Mutations in a minibinder against a Devosiaceae pyridoxamine 5'-phosphate oxidase putative domain-containing protein

Our target is a pyridoxamine 5'-phosphate oxidase putative domain-containing protein from Devosiaceae: MNDTPHAASGLARLARLANERQLPAVTSATDSSPPSLAVDGTPFIQMHDAATALLHCPVDQKVLLMEISPEIYFETDDMIGENAMLIRLDRIDDEELSLRLHDAWTYRAPSHLQP

We start from this 94-residue minibinder: SRLERRAEEIVGGMGRALRRLAGRPAVRVELTRDPDGGLYLTPKEIYRRDPDDPDRWVLVRRVREPQPVLLASEAAAREAVLRFYRRNAELIAQ

In silico complex, binder last:
């Protein structure tokens, strides 16, 4: 019975930023498990817990970002080598988060949606 | 300045990441402040690992017509590093 309004508000922040970036074909899946944003049905970011999002990204980008800003970007052992990383939502500002959303959208969007 | 210290830390992090990413090129960058106070990051040289000696770097090329990137924020510094990384991977893949 423990609702986590943090997860719902975190997804709302992600959805708002994706909309402000004018990313095409984005849908919110608030009733899915986990709550996520998808492009043409393909998730590109999802809530991991109340304060953490899982972002789809190439492993090379993950390693780079974790080295330059480990206070924001990290992984758990079960994610090593995978094309996804974790973001501390309380440590990342909206400017940077919107850029990460755009990168993830581009990584996951079908080619016909890309400029 | 605080932005300059953060940019130096980010550039250092890039170097550490590139040394850990086996088979990837490395880019040497230069952080400069122009007389008007703008802080810029400029790519200078591209290296790749020696395939027979992973502790050795081989110069691939000097960047021709390097384009300085203004670092107006920490986010801009991270984006400049990502852009340089993406571009270098494409160049080596040719």
């Amino acid at each position: 019975m423990n609702d986590t309004p943090h997860a719902a508000s975190g997804l709302a922040r992600l959805a708002r930023l994706a909309n402000e970036r004018q990313l095409p074909a984005v849908t919110s899946a608030t009733d899915s498990s986990p709550p996520s944003l998808a492009v043409d049905g393909t998730p590109f970011i999802q809530m991991h817990d109340a304060a953490t999002a899982l972002l789809h990204c190439p492993v090379d980008q993950k390693v780079l970002l974790m080295e330059i800003s480990p206070e924001i970007y990290f992984e758990t052992d079960d994610m090593i080598g995978e094309n996804a990383m974790l973001i501390r939502l309380d440590r990342i500002d909206d400017e940077e988060l919107s850029l990460r959303l755009h990168d993830a959208w581009t990584y996951r969007a079908p080619s016909h949606l890309q400029p | 300045s605080r932005l300059e210290r953060r940019a130096e830390e980010i550039v250092g992090g890039m170097g550490r990441a590139l040394r850990r990413l086996a088979g990837r090129p490395a880019v040497r960058v230069e952080l400069t402040r122009d007389p008007d106070g703008g802080l810029y990051l400029t790519p200078k040289e591209i290296y790749r690992r020696d395939p027979d000696d992973p502790d050795r770097w081989v110069l691939v090329r000097r960047v021709r017509e390097p384009q300085p990137v203004l670092l107006a924020s920490e986010a801009a510094a991270r984006e400049a590093v990502l852009r340089f990384y993406r571009r270098n991977a494409e160049l080596i893949a040719q």

The site on the target has two helical stretches. One carries D60, Q61, V63, L64, E67 and I68, so it offers hydrophobic side chains flanked by acids. The other, with E95, E96, L99, R100 and D103, is mostly charged. The target's loop residues S69, E71, I72, Y73 and D93 complete the surface.

Every structure and binding outcome here comes from computational prediction, and none has been measured. We compare each variant with the best design so far, which we call the reference.

Variant 1. We begin with I10->W/L21->N, which is expected to be a weaker binder than the starting design. One mutation puts a bulky ring in the binder's first helix, and the other makes a hydrophobic loop residue polar. Neither design can be placed reliably on the target, so we have no contacts to explain the difference. The start remains the reference.

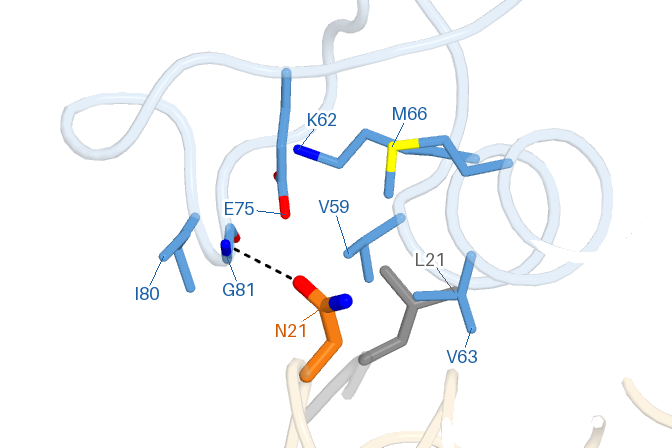
Binder mutation L21->N, overlaid with the old side chain in gray and the new in orange, near target V59, K62, V63, M66, E75, I80 and G81 in blue. Dashes in these pictures mark polar contacts in a single prediction; the discussion ignores those that don't recur across predictions.

Variant 2. With G12->E, in the first helix, the design is expected to be a much stronger binder. It now takes a defined position on the target, yet the new glutamate makes no lasting contact there. The benefit may lie within the binder: glycine favors helices poorly, and this stretch has it at positions 12, 13 and 15, so replacing one could steady the helix. This variant becomes the reference.

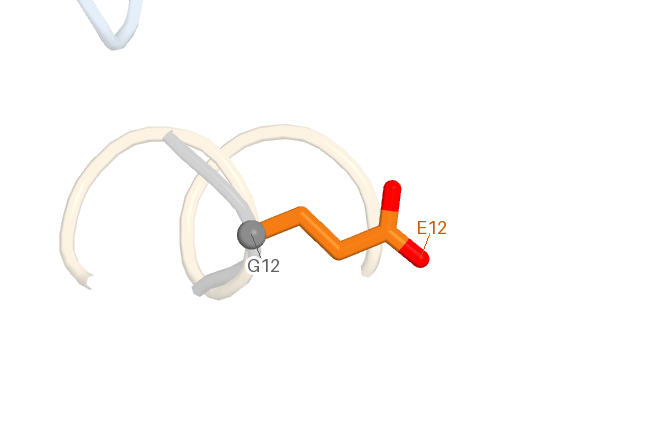
Binder mutation G12->E, with no target residue near enough to draw.

Variant 3. Moving to the second helix, A75->E/A89->R is expected to be a much weaker binder. In the reference, binder A75 rests against target E95 and E96, while binder A89 has no regular partner on the target. The variant has no dependable binding position. Repulsion between glutamates is a plausible cause, though this pair alone cannot tell us which mutation is responsible.

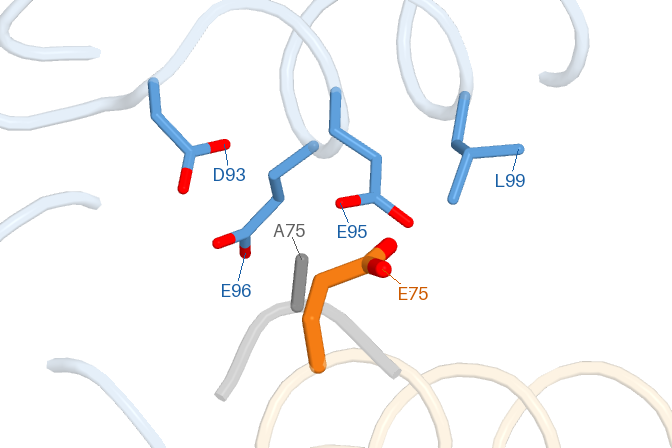
Binder mutation A75->E beside target D93, E95, E96 and L99.

Variant 4. Back in the first helix, M14->V is expected to be a weaker binder. The methionine lies against target L64, whereas valine only grazes target L64 and I68. Valine is probably too short to fill the same space, and its branching suits a helix less well. Binder R78 gains packing against target S69, but that does not appear to compensate.

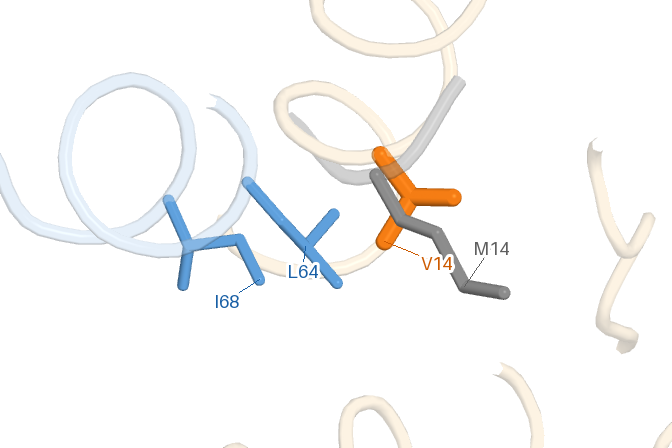
Binder mutation M14->V with target L64 and I68.

Variant 5. The loop mutation L21->Y gives a design that is expected to be a weaker binder. Leucine touches target D60 and V63, and tyrosine keeps only V63. Elsewhere, the hydrogen bond from binder Y85 to target D60 shifts to that residue's backbone, and binder R86 no longer sits near the like charge of target R100. Despite that relief, the larger ring seems to fit this edge of the site less well.

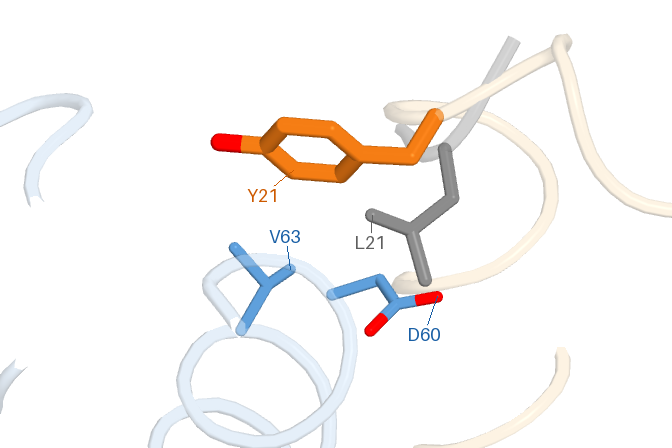
Binder mutation L21->Y with target D60 and V63.

Variant 6. Next comes M14->Q/A75->E, one mutation in each helix, and it is expected to be a much weaker binder. The old residues meet target L64 and the target's E95 and E96 pair, respectively, and the variant cannot be placed with any certainty. A polar amide beside leucine and an acid beside acids could both hurt, but we cannot separate their effects.

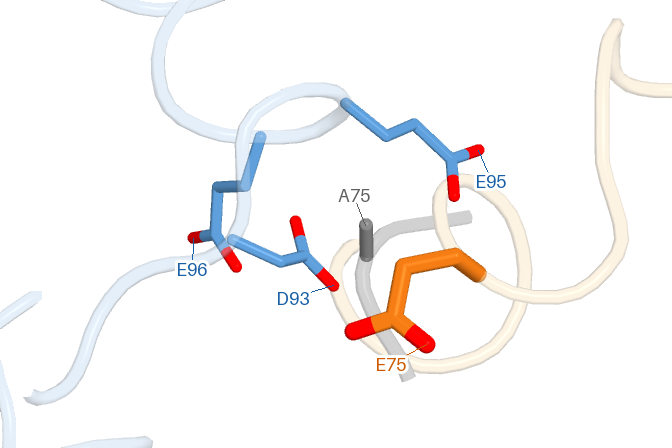
Binder mutation A75->E, overlaid on the reference complex near target D93, E95 and E96.

Variant 7. With G13->L in the first helix, we expect a much weaker binder. The glycine just brushes target E67 and I68, and with leucine the complex is no longer well defined. The likely reason is a lack of room where the two helices approach. Unlike its neighbor at binder position 12, this glycine may be useful precisely because it has no side chain.

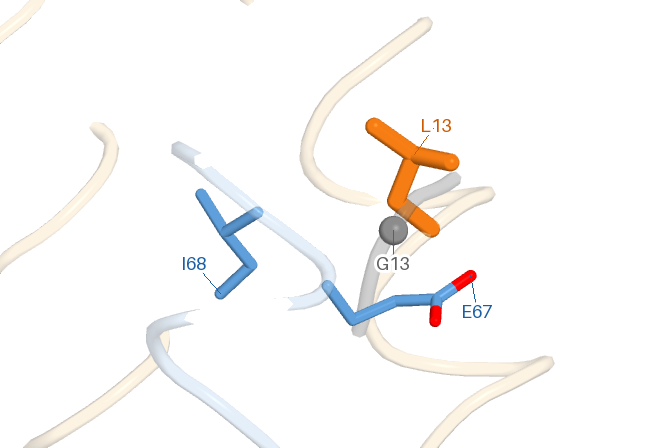
Binder mutation G13->L with target E67 and I68.

Variant 8. Now A75->E appears alone, and it is expected to be a much weaker binder. Alanine's fit against target E95 and E96 gives way to an uncertain placement. This mutation is therefore enough to cause a large predicted loss without either earlier partner. Its negative charge, its extra bulk or both could be responsible.

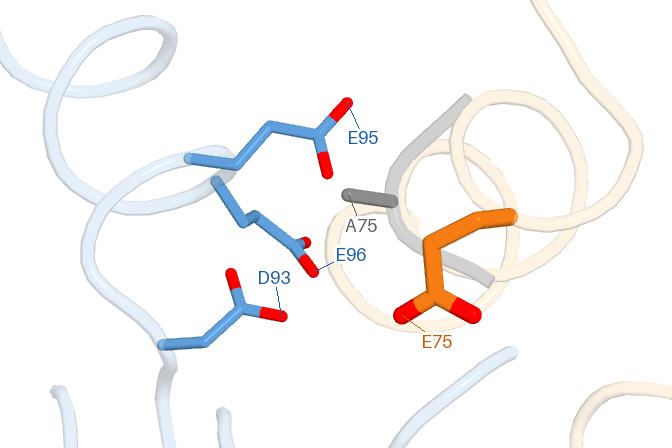
Binder mutation A75->E, superimposed on the reference complex with target D93, E95 and E96.

Variant 9. Trimming the second helix with V81->A gives what is expected to be a much weaker binder. Both valine and alanine make only light contact with target L64 and I68, so the contacts do not explain a loss this large. Perhaps valine helps hold the binder's own helices in place.

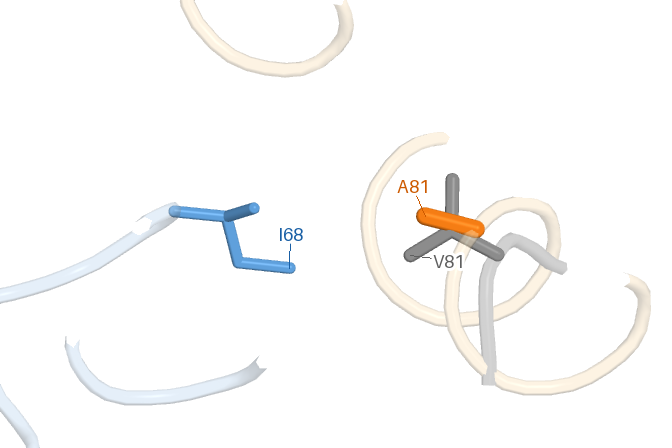
Binder mutation V81->A with target I68.

Variant 10. A17->V, in the first helix, is expected to be a much weaker binder. The alanine nestles among target V63, L64 and E67, and with valine no reliable arrangement emerges. We can infer that this space takes a methyl group but not a branched side chain.

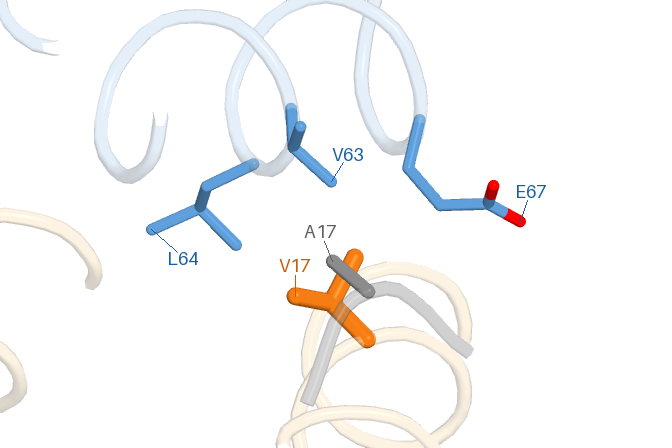
Binder mutation A17->V with target V63, L64 and E67.

Variant 11. At the same position, A17->N is also expected to be a much weaker binder. Again the close fit against target V63, L64 and E67 gives way to an ill-defined complex. A polar and a hydrophobic replacement now fare alike, which points to size, although both also favor helices less than alanine does.

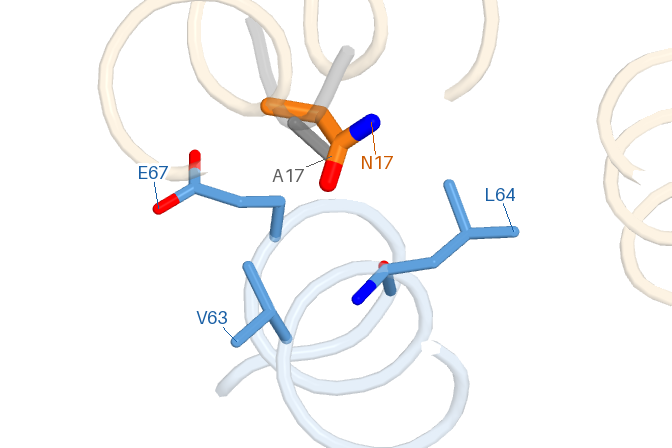
Binder mutation A17->N with target V63, L64 and E67.

Variant 12. R28->D/Y85->M changes the first strand and the second helix, and the result is expected to be a stronger binder. Binder position 28 has no persistent target contact before or after. At binder position 85, methionine gives up tyrosine's hydrogen bond to target D60 but still lies against target D60 and L64. Binder R16, meanwhile, trades a hydrogen bond to the backbone of target E67 for packing against that residue. Flexible methionine may fit better, or the aspartate may act through the binder's fold, so neither gets sole credit. Both join G12->E in the new reference.

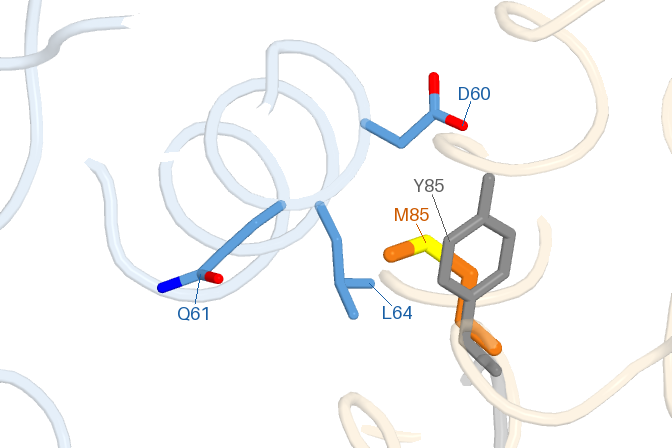
Binder mutation Y85->M with target D60, Q61 and L64.

Variant 13. On this new reference, A75->E is once more expected to be a much weaker binder. Binder A75 still sits against target E95 and E96, and glutamate again leaves the placement unresolved. The gain elsewhere apparently cannot offset a mismatch at this acidic patch.

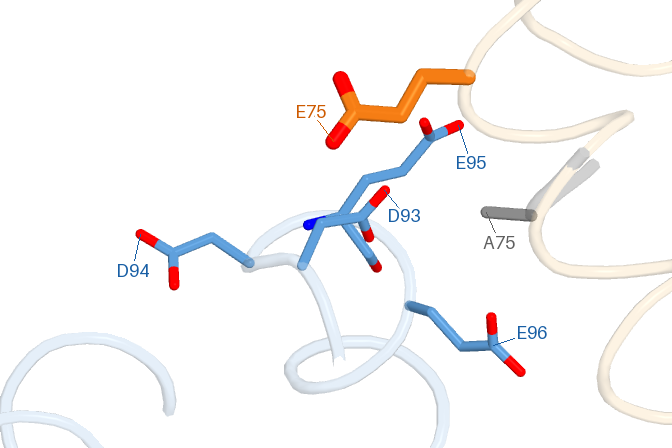
Binder mutation A75->E, overlaid on the reference complex near target D93, D94, E95 and E96.

Variant 14. From A76->N/L82->D, both in the second helix, we expect a much weaker binder. Binder A76 only skims target E95, while binder L82 presses against target Q61 and L64. The variant finds no convincing position. Putting a charge against target L64 looks like the costlier change, but neither mutation is tested alone.

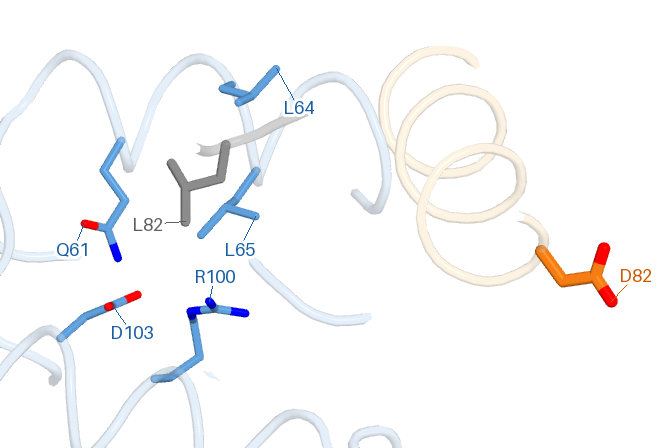
Binder mutation L82->D, overlaid on the reference complex near target Q61, L64, L65, R100 and D103.

Variant 15. The first-helix variant I10->T is expected to be a much weaker binder. Isoleucine leans on target I68 in the reference, and with threonine the binding position becomes uncertain. Threonine keeps the branched shape but is smaller and polar, which suggests that hydrophobic surface matters here.

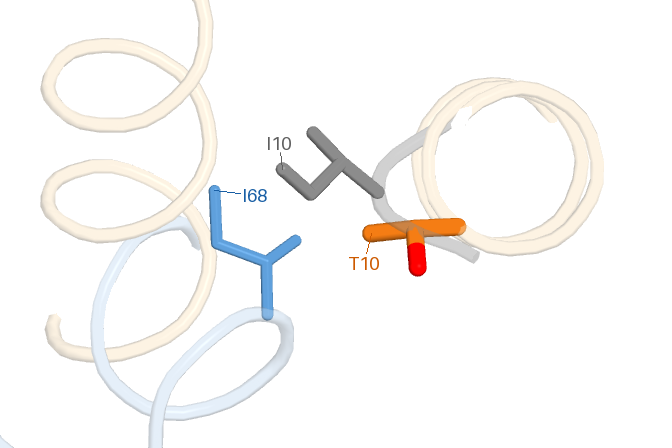
Binder mutation I10->T, overlaid on the reference complex beside target I68.

Variant 16. With M14->F in the first helix, the design is expected to be a stronger binder. Phenylalanine meets target L64 as methionine does, and binder A17 loses its contact with target V63, so no new partner explains the gain. The ring may fill the hydrophobic space more completely, which would fit the weaker prediction for the smaller valine. We keep this mutation.

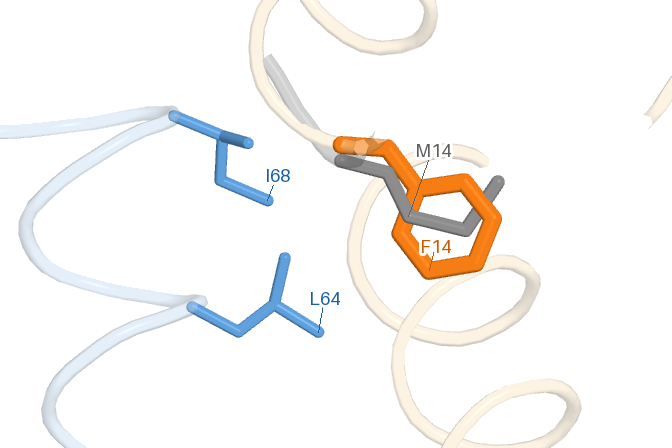
Binder mutation M14->F with target L64 and I68.

The best design overall is variant 16, which carries G12->E/M14->F/R28->D/Y85->M. Its interface is confidently predicted, and it is expected to be a much stronger binder than the start. Here is its sequence: SRLERRAEEIVEGFGRALRRLAGRPAVDVELTRDPDGGLYLTPKEIYRRDPDDPDRWVLVRRVREPQPVLLASEAAAREAVLRFMRRNAELIAQ

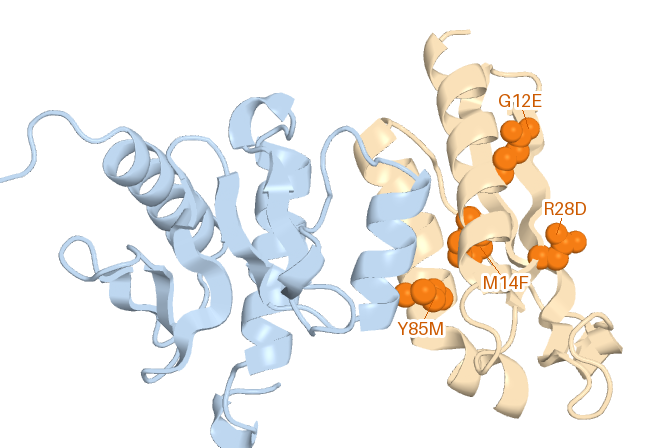
The whole final complex, with the target in pale blue, the binder in pale orange and the side chains that differ from the start as orange spheres.

So what does this target want? The predictions favor a hydrophobic center around target L64, covered by binder F14, A17, V81, L82 and M85, with binder L21 beside it on target D60 and V63. Around that center, binder arginines pair with the target's acids: R6 with E71, R16 and R20 with E67, R24 with D60, R78 with E96, and R86 with D103. Binder E79 pairs with target R100. These salt bridges appear in the final model, but no variant tests them directly.

On the binder, the predictions favor a large hydrophobic side chain at 14, medium aliphatic ones at 10, 21, 81 and probably 82, and very small residues at 13, 17 and 75. They also prefer glutamate to glycine at 12, outside the contact surface, and they favor D28 and M85 as a pair. They argue against adding bulk where the helices come close, against shrinking the hydrophobic side chains or making them polar, and against placing a glutamate opposite target E95 and E96.